Side-chain replacements in a minibinder against a polyketide cyclase

The target is a polyketide cyclase from Paenibacillus.

Target sequence: MRQYTFVTEWTFETEIEQVWELLCNAGFSEGWEGLSMRQSAKGMNKDGSGDEYEAVVKTKLPYTLSFTSTVTRKLKPHVLEITVSGELEGRGVCNLSQNGNFTHIRYLWEVDTTKRWMRWLAPVLKPAFVWNHDKVMHDGARTVSRLLGARMVPNL

Starting binder sequence: MSEERMRRFATTLNEHMGEEEGREIVEEMRRDGVSPAMVEMFQEMLDAKAAGGSDEDLLAIARRYAQ

Here is the predicted structure of the unmutated complex.
């Protein structure tokens, strides 16, 4: 079990392909508060697996978490999997499915912090990290809704 | 921060933290720019442990910083 496991689910009234193309667009993060990403390496595979991104997550505990995200699986338009290393170590799995006019996104985020003080202070830090994660994901969903012009609806 | 989380943290620190490891962690926190209040809390808890403090002594420190 990872130190932190998050599951986030969002539903938008739009086509799955529009969501997929947006999520795979590196520029998407520019509108996303609290997260910055840039492609730092192109992998050897045409499908995008092996591509690397440098990511920085800002927290309200006046420090940032930086890590490298590597695409490990990309099955358009349903599955995007990544691994992360650096100040966070773990994995992310994004699953997309379409039901009628709605696209459902389920994002699993499983990570450990790698610094010893973060691991020792985890009991007192966990609520702050949970809050920050929820805020970042909420802002991300708003960004998706805005960029696609898609209504965000309650999860089915 | 919940009382349960503070108690678990204080108890685990008191029972398992080594003296040298504690010093190294404080230095790491300072180097990384961790908030002064959090560093002070951790240092104060380590000092209490070194002085033979109980789990409750360390928990009281954590409570004070949570206010």
């Amino acid at each position: 079990m990872r130190q932190y496991t998050f599951v986030t689910e969002w539903t938008f009234e739009t086509e799955i392909e529009q969501v997929w193309e947006l999520l795979c667009n590196a520029g998407f993060s520019e509108g996303w508060e609290g997260l910055s990403m840039r492609q730092s390496a192109k992998g050897m595979n045409k499908d995008g697996s092996g591509d690397e991104y440098e990511a920085v997550v800002k927290t309200k505990l006046p420090y940032t978490l930086s890590f490298t995200s590597t695409v490990t699986r990309k099955l358009k338009p349903h599955v995007l999997e990544i691994t992360v290393s650096g100040e966070l170590e773990g994995r992310g799995v994004c699953n997309l499915s379409q039901n009628g006019n709605f696209t459902h996104i389920r994002y699993l985020w499983e990570v450990d912090t790698t610094k010893r003080w973060m691991r020792w202070l985890a009991p007192v830090l966990k609520p702050a990290f949970v809050w920050n994660h929820d805020k970042v994901m909420h802002d991300g969903a708003r960004t998706v809704s805005r960029l696609l012009g898609a209504r965000m609806v309650p999860n089915l | 921060m919940s009382e349960e989380r503070m108690r678990r943290f204080a108890t685990t620190l008191n029972e398992h933290m080594g003296e040298e490891e504690g010093r190294e962690i404080v230095e790491e926190m300072r180097r990384d720019g961790v908030s002064p209040a959090m560093v002070e809390m951790f240092q104060e808890m380590l000092d209490a442990k070194a002085a033979g403090g109980s789990d409750e002594d360390l928990l009281a420190i954590a409570r004070r910083y949570a206010q």

All structures and outcomes here come from computation, with no laboratory measurement behind them.

The first variant puts serine in place of the binder's Met1 and leucine in place of Phe9, and it comes out ahead in the prediction. Leu9 keeps phenylalanine's contacts with the target's Leu121, Pro123 and Val124, while Ser1 gives up a contact with Val124. Binder Arg8 now reaches target Pro123, and binder His16 reaches target Trp120, so the smaller leucine may let the first helix settle better. Both replacements enter the parent sequence.

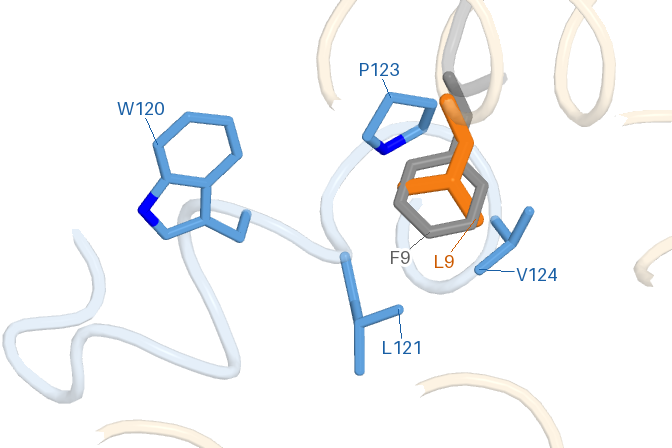
Leucine in place of Phe9 beside target Trp120, Leu121, Pro123 and Val124, with the old side chain gray, the new one orange and target residues blue. The close-ups each come from a single predicted structure, whose polar contacts are dashed; the discussion ignores those that don't recur across predictions.

With lysine in place of Arg5, phenylalanine in place of Leu9 and serine in place of Ala66, predicted affinity falls sharply. Lys5 still lies against the target's Pro123 and Pro127, and position 66 stays off the interface. Phe9 misses target Pro123, and the new contacts of binder Arg8 and His16 vanish, which is consistent with leucine fitting better.

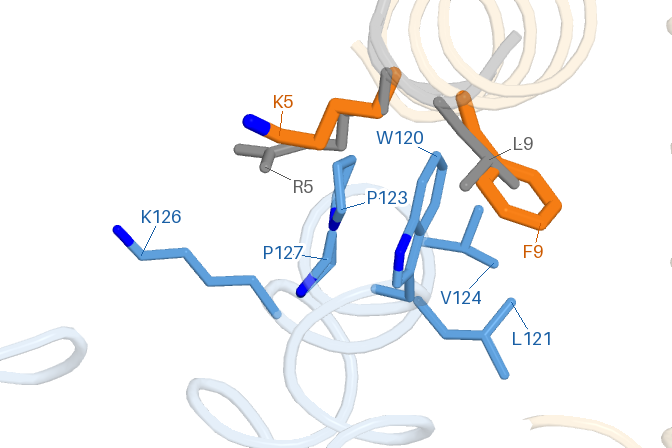
Phenylalanine in place of Leu9 and lysine in place of Arg5, near target Leu121, Pro123, Val124 and Pro127.

Aspartate in place of both Glu21 and Glu28, with glycine in place of Asp32, makes the modelled interaction much weaker. No reliable binding arrangement emerges. In the parent, binder Glu21 hydrogen-bonds to target Trp120, Glu28 to the backbone of target Trp117, and Asp32 to Trp117 while also pairing with target Lys115. Aspartate keeps glutamate's charge but may fall short of these partners, and glycine has no side chain to offer.

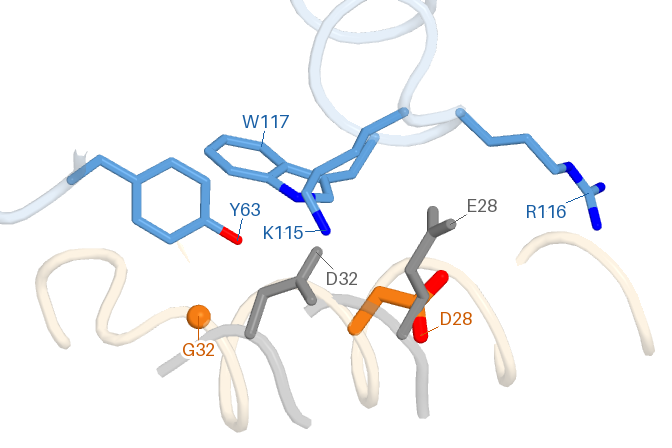
Glycine in place of Asp32 and aspartate in place of Glu28, with target Tyr63, Lys115, Arg116 and Trp117.

A variant with tyrosine in place of Met29 and lysine in place of Phe42 underperforms badly in silico, and its position on the target is uncertain. Both original side chains touch the target's Leu121, and Met29 also meets Trp117. A rigid ring or a charge could each disturb this nonpolar packing.

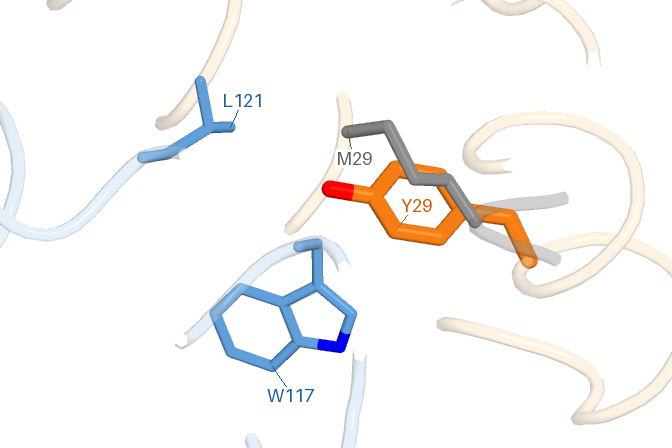
Tyrosine in place of Met29, with target Trp117 and Leu121.

Histidine in place of Arg5 and lysine in place of Ile25 leave the design far behind in the prediction, without a dependable pose. The parent's Ile25 rests against target Arg116, Trp117 and Trp120, where lysine would bring a positive charge close to another. Histidine may also lack arginine's reach along the target's two prolines.

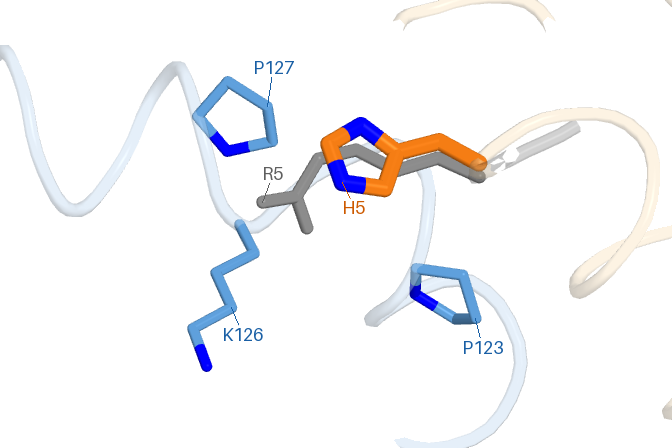
Histidine in place of Arg5, overlaid on the parent's pose beside target Pro123, Lys126 and Pro127.

The modelled interface deteriorates greatly with glutamate in place of both Met17 and Asp32 and aspartate in place of Met38. Binder position 17 loses target Trp120, and position 38 loses target Leu121 and Leu125, as might be expected when acids replace nonpolar side chains. Glu32 keeps the salt bridge to target Lys115 but loses Tyr63 and the hydrogen bond to Trp117, so matching the charge preserves only part of aspartate's role.

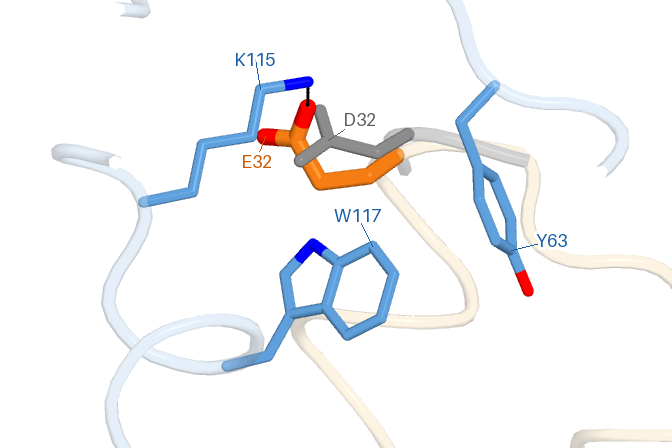
Glutamate in place of Asp32, with target Tyr63, Lys115 and Trp117.

Predicted affinity falls with isoleucine in place of both Leu9 and Met29 and glutamate in place of Met41. The binder shifts, and its Arg5, Arg8 and Ile9 lose their hold on the target around Pro123. Ile29 keeps target Trp117 but loses Leu121, while position 41 remains marginal. Isoleucine branches closer to the backbone than leucine or methionine, which may suit these sites less well.

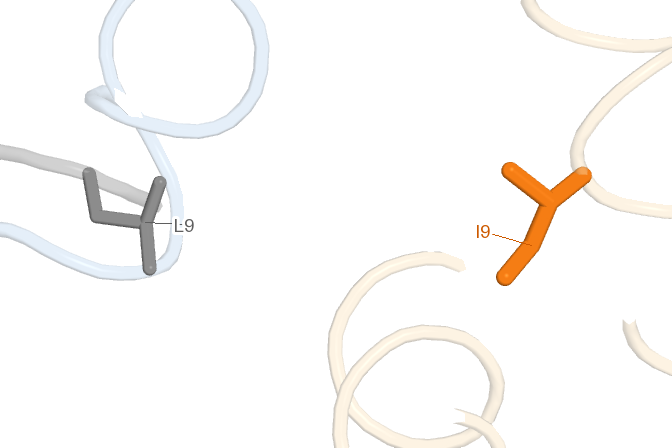
Isoleucine in place of Leu9, with the parent overlaid on the new pose and no target residue near enough to draw.

Methionine in place of Glu24 and leucine in place of Asp32 weaken the modelled interaction severely, leaving no trustworthy complex. The original acids form salt bridges with the target's Arg116 and Lys115, respectively, and neither nonpolar side chain can do that.

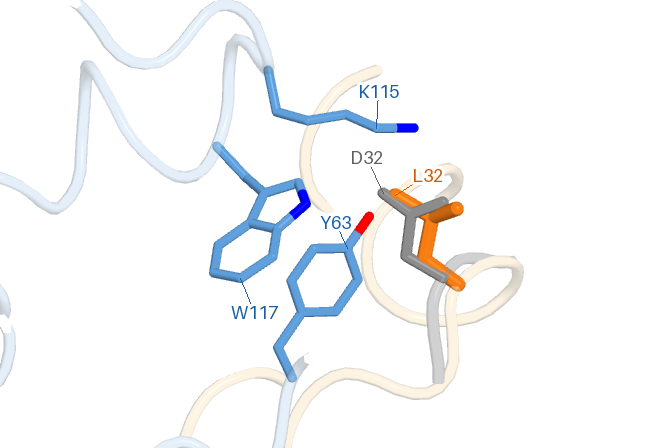
Leucine in place of Asp32, overlaid on the parent's pose beside target Tyr63, Lys115 and Trp117.

Alanine in place of Leu13, together with asparagine in place of Glu21, comes out far behind in the prediction. The binder finds no convincing placement. Its Leu13 only grazes target Trp120 in the parent, though it may support the binder's own fold. Asparagine is shorter than glutamate and uncharged, and may fail to keep the hydrogen bond to Trp120.

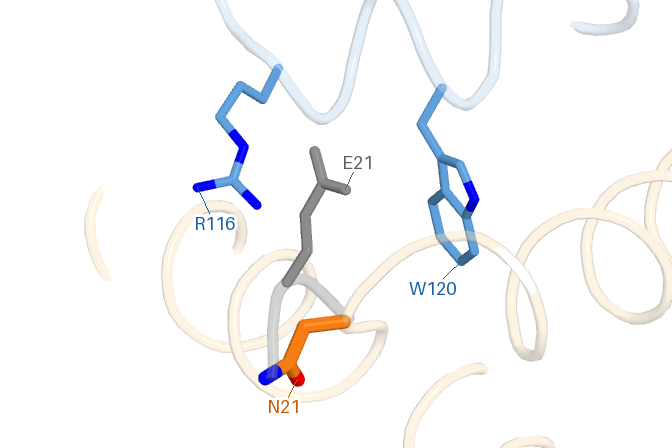
Asparagine in place of Glu21, with target Arg116 and Trp120.

The next variant has methionine in place of Leu13, arginine in place of Glu24 and phenylalanine in place of Val34, and predicted affinity falls steeply. Met13 remains peripheral, while Arg24 turns a salt bridge with target Arg116 into a meeting of like charges, although binder Glu21 now pairs with that arginine. Phe34 still touches target Trp117, but binder Met29 and Met38 lose target Leu121, perhaps displaced by the larger ring.

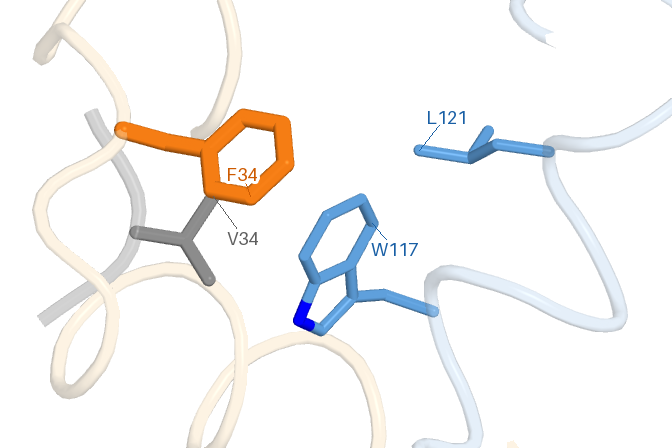
Phenylalanine in place of Val34, with target Trp117 and Leu121.

With methionine in place of Glu21 and arginine in place of Asp32, the design underperforms by a wide margin in silico and has no well-defined pose. Methionine is a poor hydrogen-bond partner for the target's Trp120, and arginine would put a positive charge where the target's Lys115 previously met an acid.

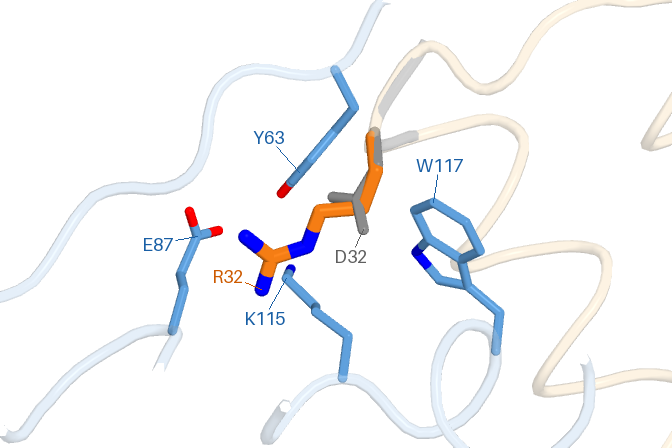
Arginine in place of Asp32, overlaid on the parent's pose beside target Tyr63, Glu87, Lys115 and Trp117.

The modelled interaction gets weaker with glutamate in place of Arg5, phenylalanine in place of His16 and leucine in place of Phe42. Despite its reversed charge, Glu5 keeps contact with target Pro123 and Pro127. Phe16 now only brushes target Trp120, and Leu42 only brushes target Leu121, so thinner packing may explain the loss.

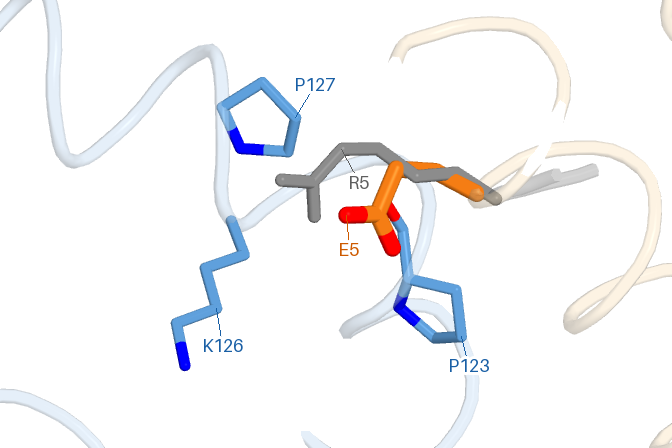
Glutamate in place of Arg5, with target Pro123, Lys126 and Pro127.

With alanine in place of Ser2, threonine in place of Ile25 and leucine in place of Ser35, the modelled interface improves. Ala2 makes no lasting contact, but Leu35 adds a nonpolar one with target Pro62. Thr25 keeps target Arg116 and Trp117 while losing Trp120. Binder Glu28 gains packing against target Lys115 and Arg116, and binder Phe42 reaches Trp120, although Met29 loses target Leu121. The smaller threonine may let its neighbors approach, but the credit cannot be divided. All three replacements join the parent sequence.

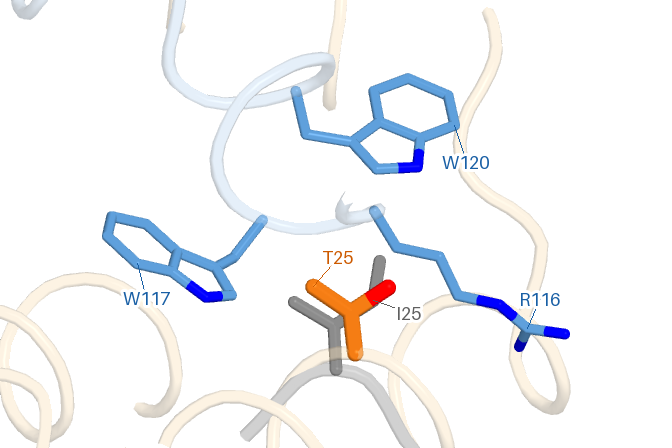
Threonine in place of Ile25, with target Arg116, Trp117 and Trp120.

Leucine in place of both Glu21 and Asp32, with serine in place of Met41, sends predicted affinity far down, and the binder cannot be placed reliably. Its Met41 is at the fringe of the interface, so the acids are the likelier cause. In the current parent they form salt bridges to target Arg116 and Lys115 and hydrogen bonds to Trp120 and Trp117, none of which a leucine side chain can make.

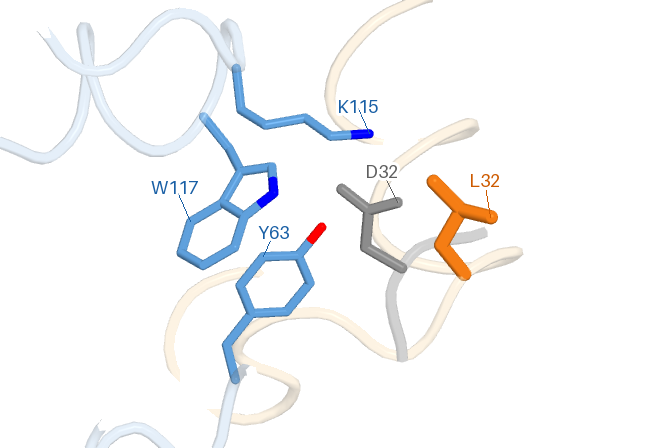
Leucine in place of Asp32, overlaid on the parent's pose near target Tyr63, Lys115 and Trp117.

A variant carrying tyrosine in place of Glu21 and methionine in place of Val34 comes out far behind in the prediction. Tyr21 lies against target Trp120 but loses both the hydrogen bond and the salt bridge to target Arg116. Met34 keeps target Trp117, yet the binder shifts, and its Arg5 and Arg8 leave target Pro123. Ring packing seems a poor substitute for glutamate's polar bonds.

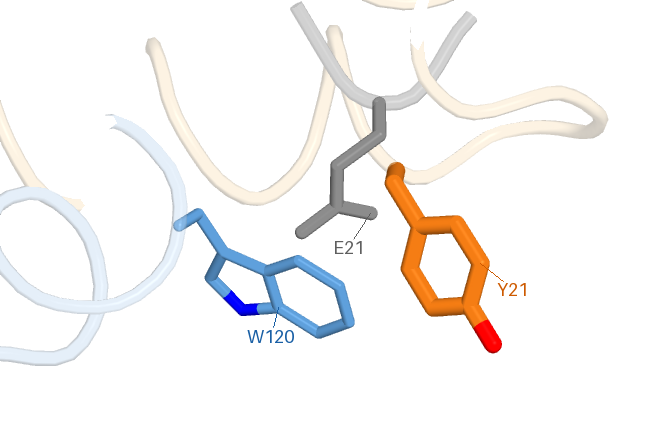
Tyrosine in place of Glu21 beside target Trp120, with the parent overlaid on the new pose.

Glutamate in place of Arg8 and isoleucine in place of Met17 make the modelled interaction stronger. Each keeps its predecessor's partner, target Pro123 and Trp120 respectively, and binder Thr25 gains contact with Trp120. Isoleucine preserves the nonpolar surface beside that ring, and an acid may suit this positively charged stretch of the target, but the contacts do little to explain the gain. Both replacements pass into the parent sequence.

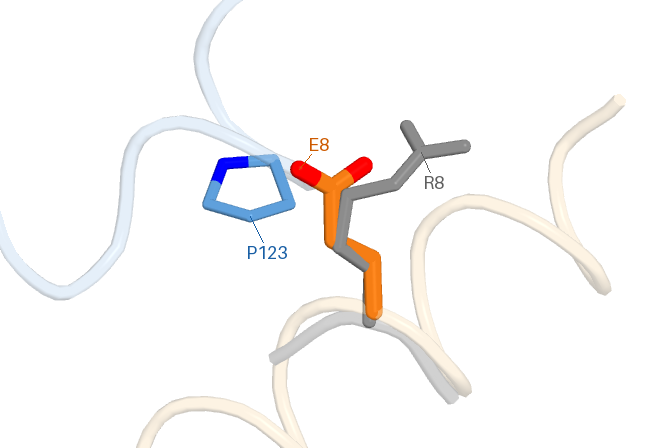
Glutamate in place of Arg8, with target Pro123.

Isoleucine in place of Leu9 and histidine in place of Leu13 cause the modelled interface to deteriorate markedly. Ile9 trades target Leu121 for Trp120, gaining a backbone hydrogen bond, and His13 still touches Trp120. However, binder Thr12 and His16 lose that tryptophan, and binder Arg5 loses target Pro127, suggesting that the first helix sits less well.

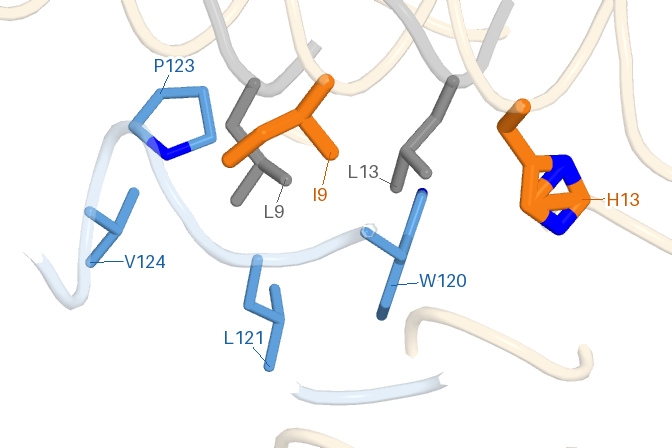
Isoleucine in place of Leu9 and histidine in place of Leu13, with target Trp120, Leu121, Pro123 and Val124.

With leucine in place of Arg5 and lysine in place of Glu21, the variant underperforms heavily in silico and yields no credible pose. The parent's Arg5 now hydrogen-bonds to the backbone of target Pro123, which leucine's side chain cannot do. Lys21 would face target Arg116 with a like charge.

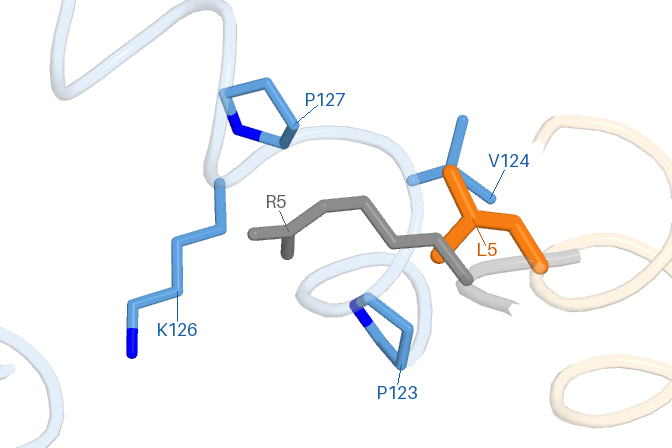
Leucine in place of Arg5, with target Pro123, Val124, Lys126 and Pro127.

Valine in place of Arg5 and aspartate in place of Ile17 bring a large fall in predicted affinity. The short valine touches only target Val124, losing both prolines and the hydrogen bond. Asp17 leaves target Trp120, as glutamate did at this position, and binder Glu21 loses its bonds to target Arg116 and Trp120. An acid at 17 may unsettle the neighboring acid at 21.

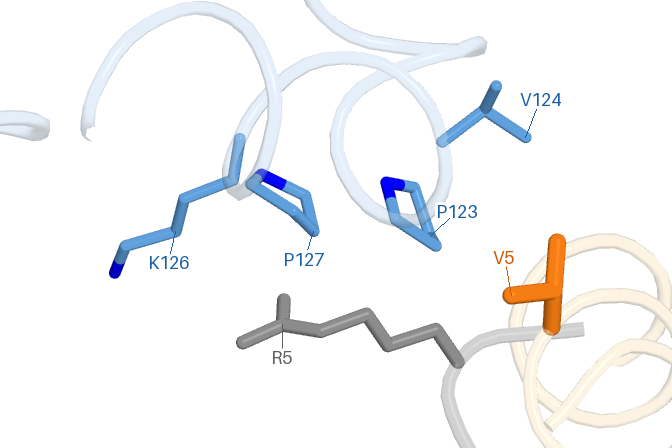
Valine in place of Arg5, with target Pro123, Val124, Lys126 and Pro127.

The best design is therefore the parent sequence carrying Ser1, Ala2, Glu8, Leu9, Ile17, Thr25 and Leu35. It comes out far ahead of the starting binder in the prediction, with a confidently modelled interface.

Final binder sequence: SAEERMRELATTLNEHIGEEEGRETVEEMRRDGVLPAMVEMFQEMLDAKAAGGSDEDLLAIARRYAQ

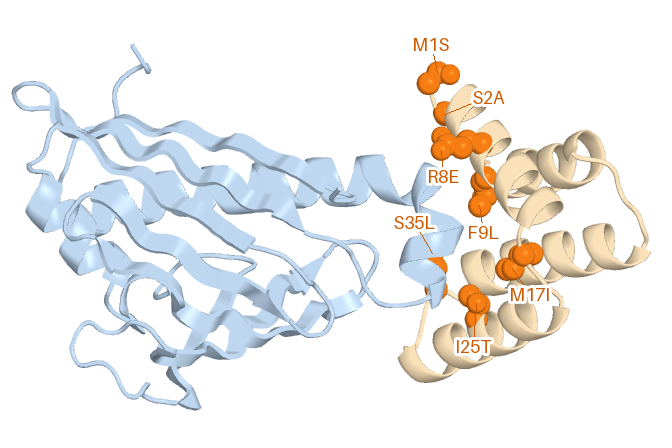
The final complex, with the target pale blue, the binder pale orange and side chains that differ from the start as orange spheres.

The predictions favor a binder that covers the target's nonpolar residues from Trp117 to Pro127 and meets Lys115 and Arg116 with acids. Since every variant combines replacements, preferences at single positions are inferences. On the binder's second helix, the favored acids are Glu21 for target Arg116 and Trp120, Glu24 for Arg116, Glu28 for the backbone of Arg116 and Trp117, and Asp32 for Lys115 and Trp117. Length appears to matter as well as charge, and every variant altering one of these four falls far behind.

On the first helix, the predictions favor Arg5 along the target's prolines and Leu9 against target Leu121, Pro123 and Val124, with glutamate accepted at 8. Binder Thr12, Leu13, His16 and a nonpolar residue at 17 surround target Trp120. Compact binder side chains at 25 and 34, with Met29, cover target Trp117, while binder Met38 and Phe42 cover target Leu121. The binder changes to avoid, by these predictions, are positive charges facing the target's Lys115 or Arg116, charges at 17, 38 or 42, isoleucine at 9, and extra bulk at 34.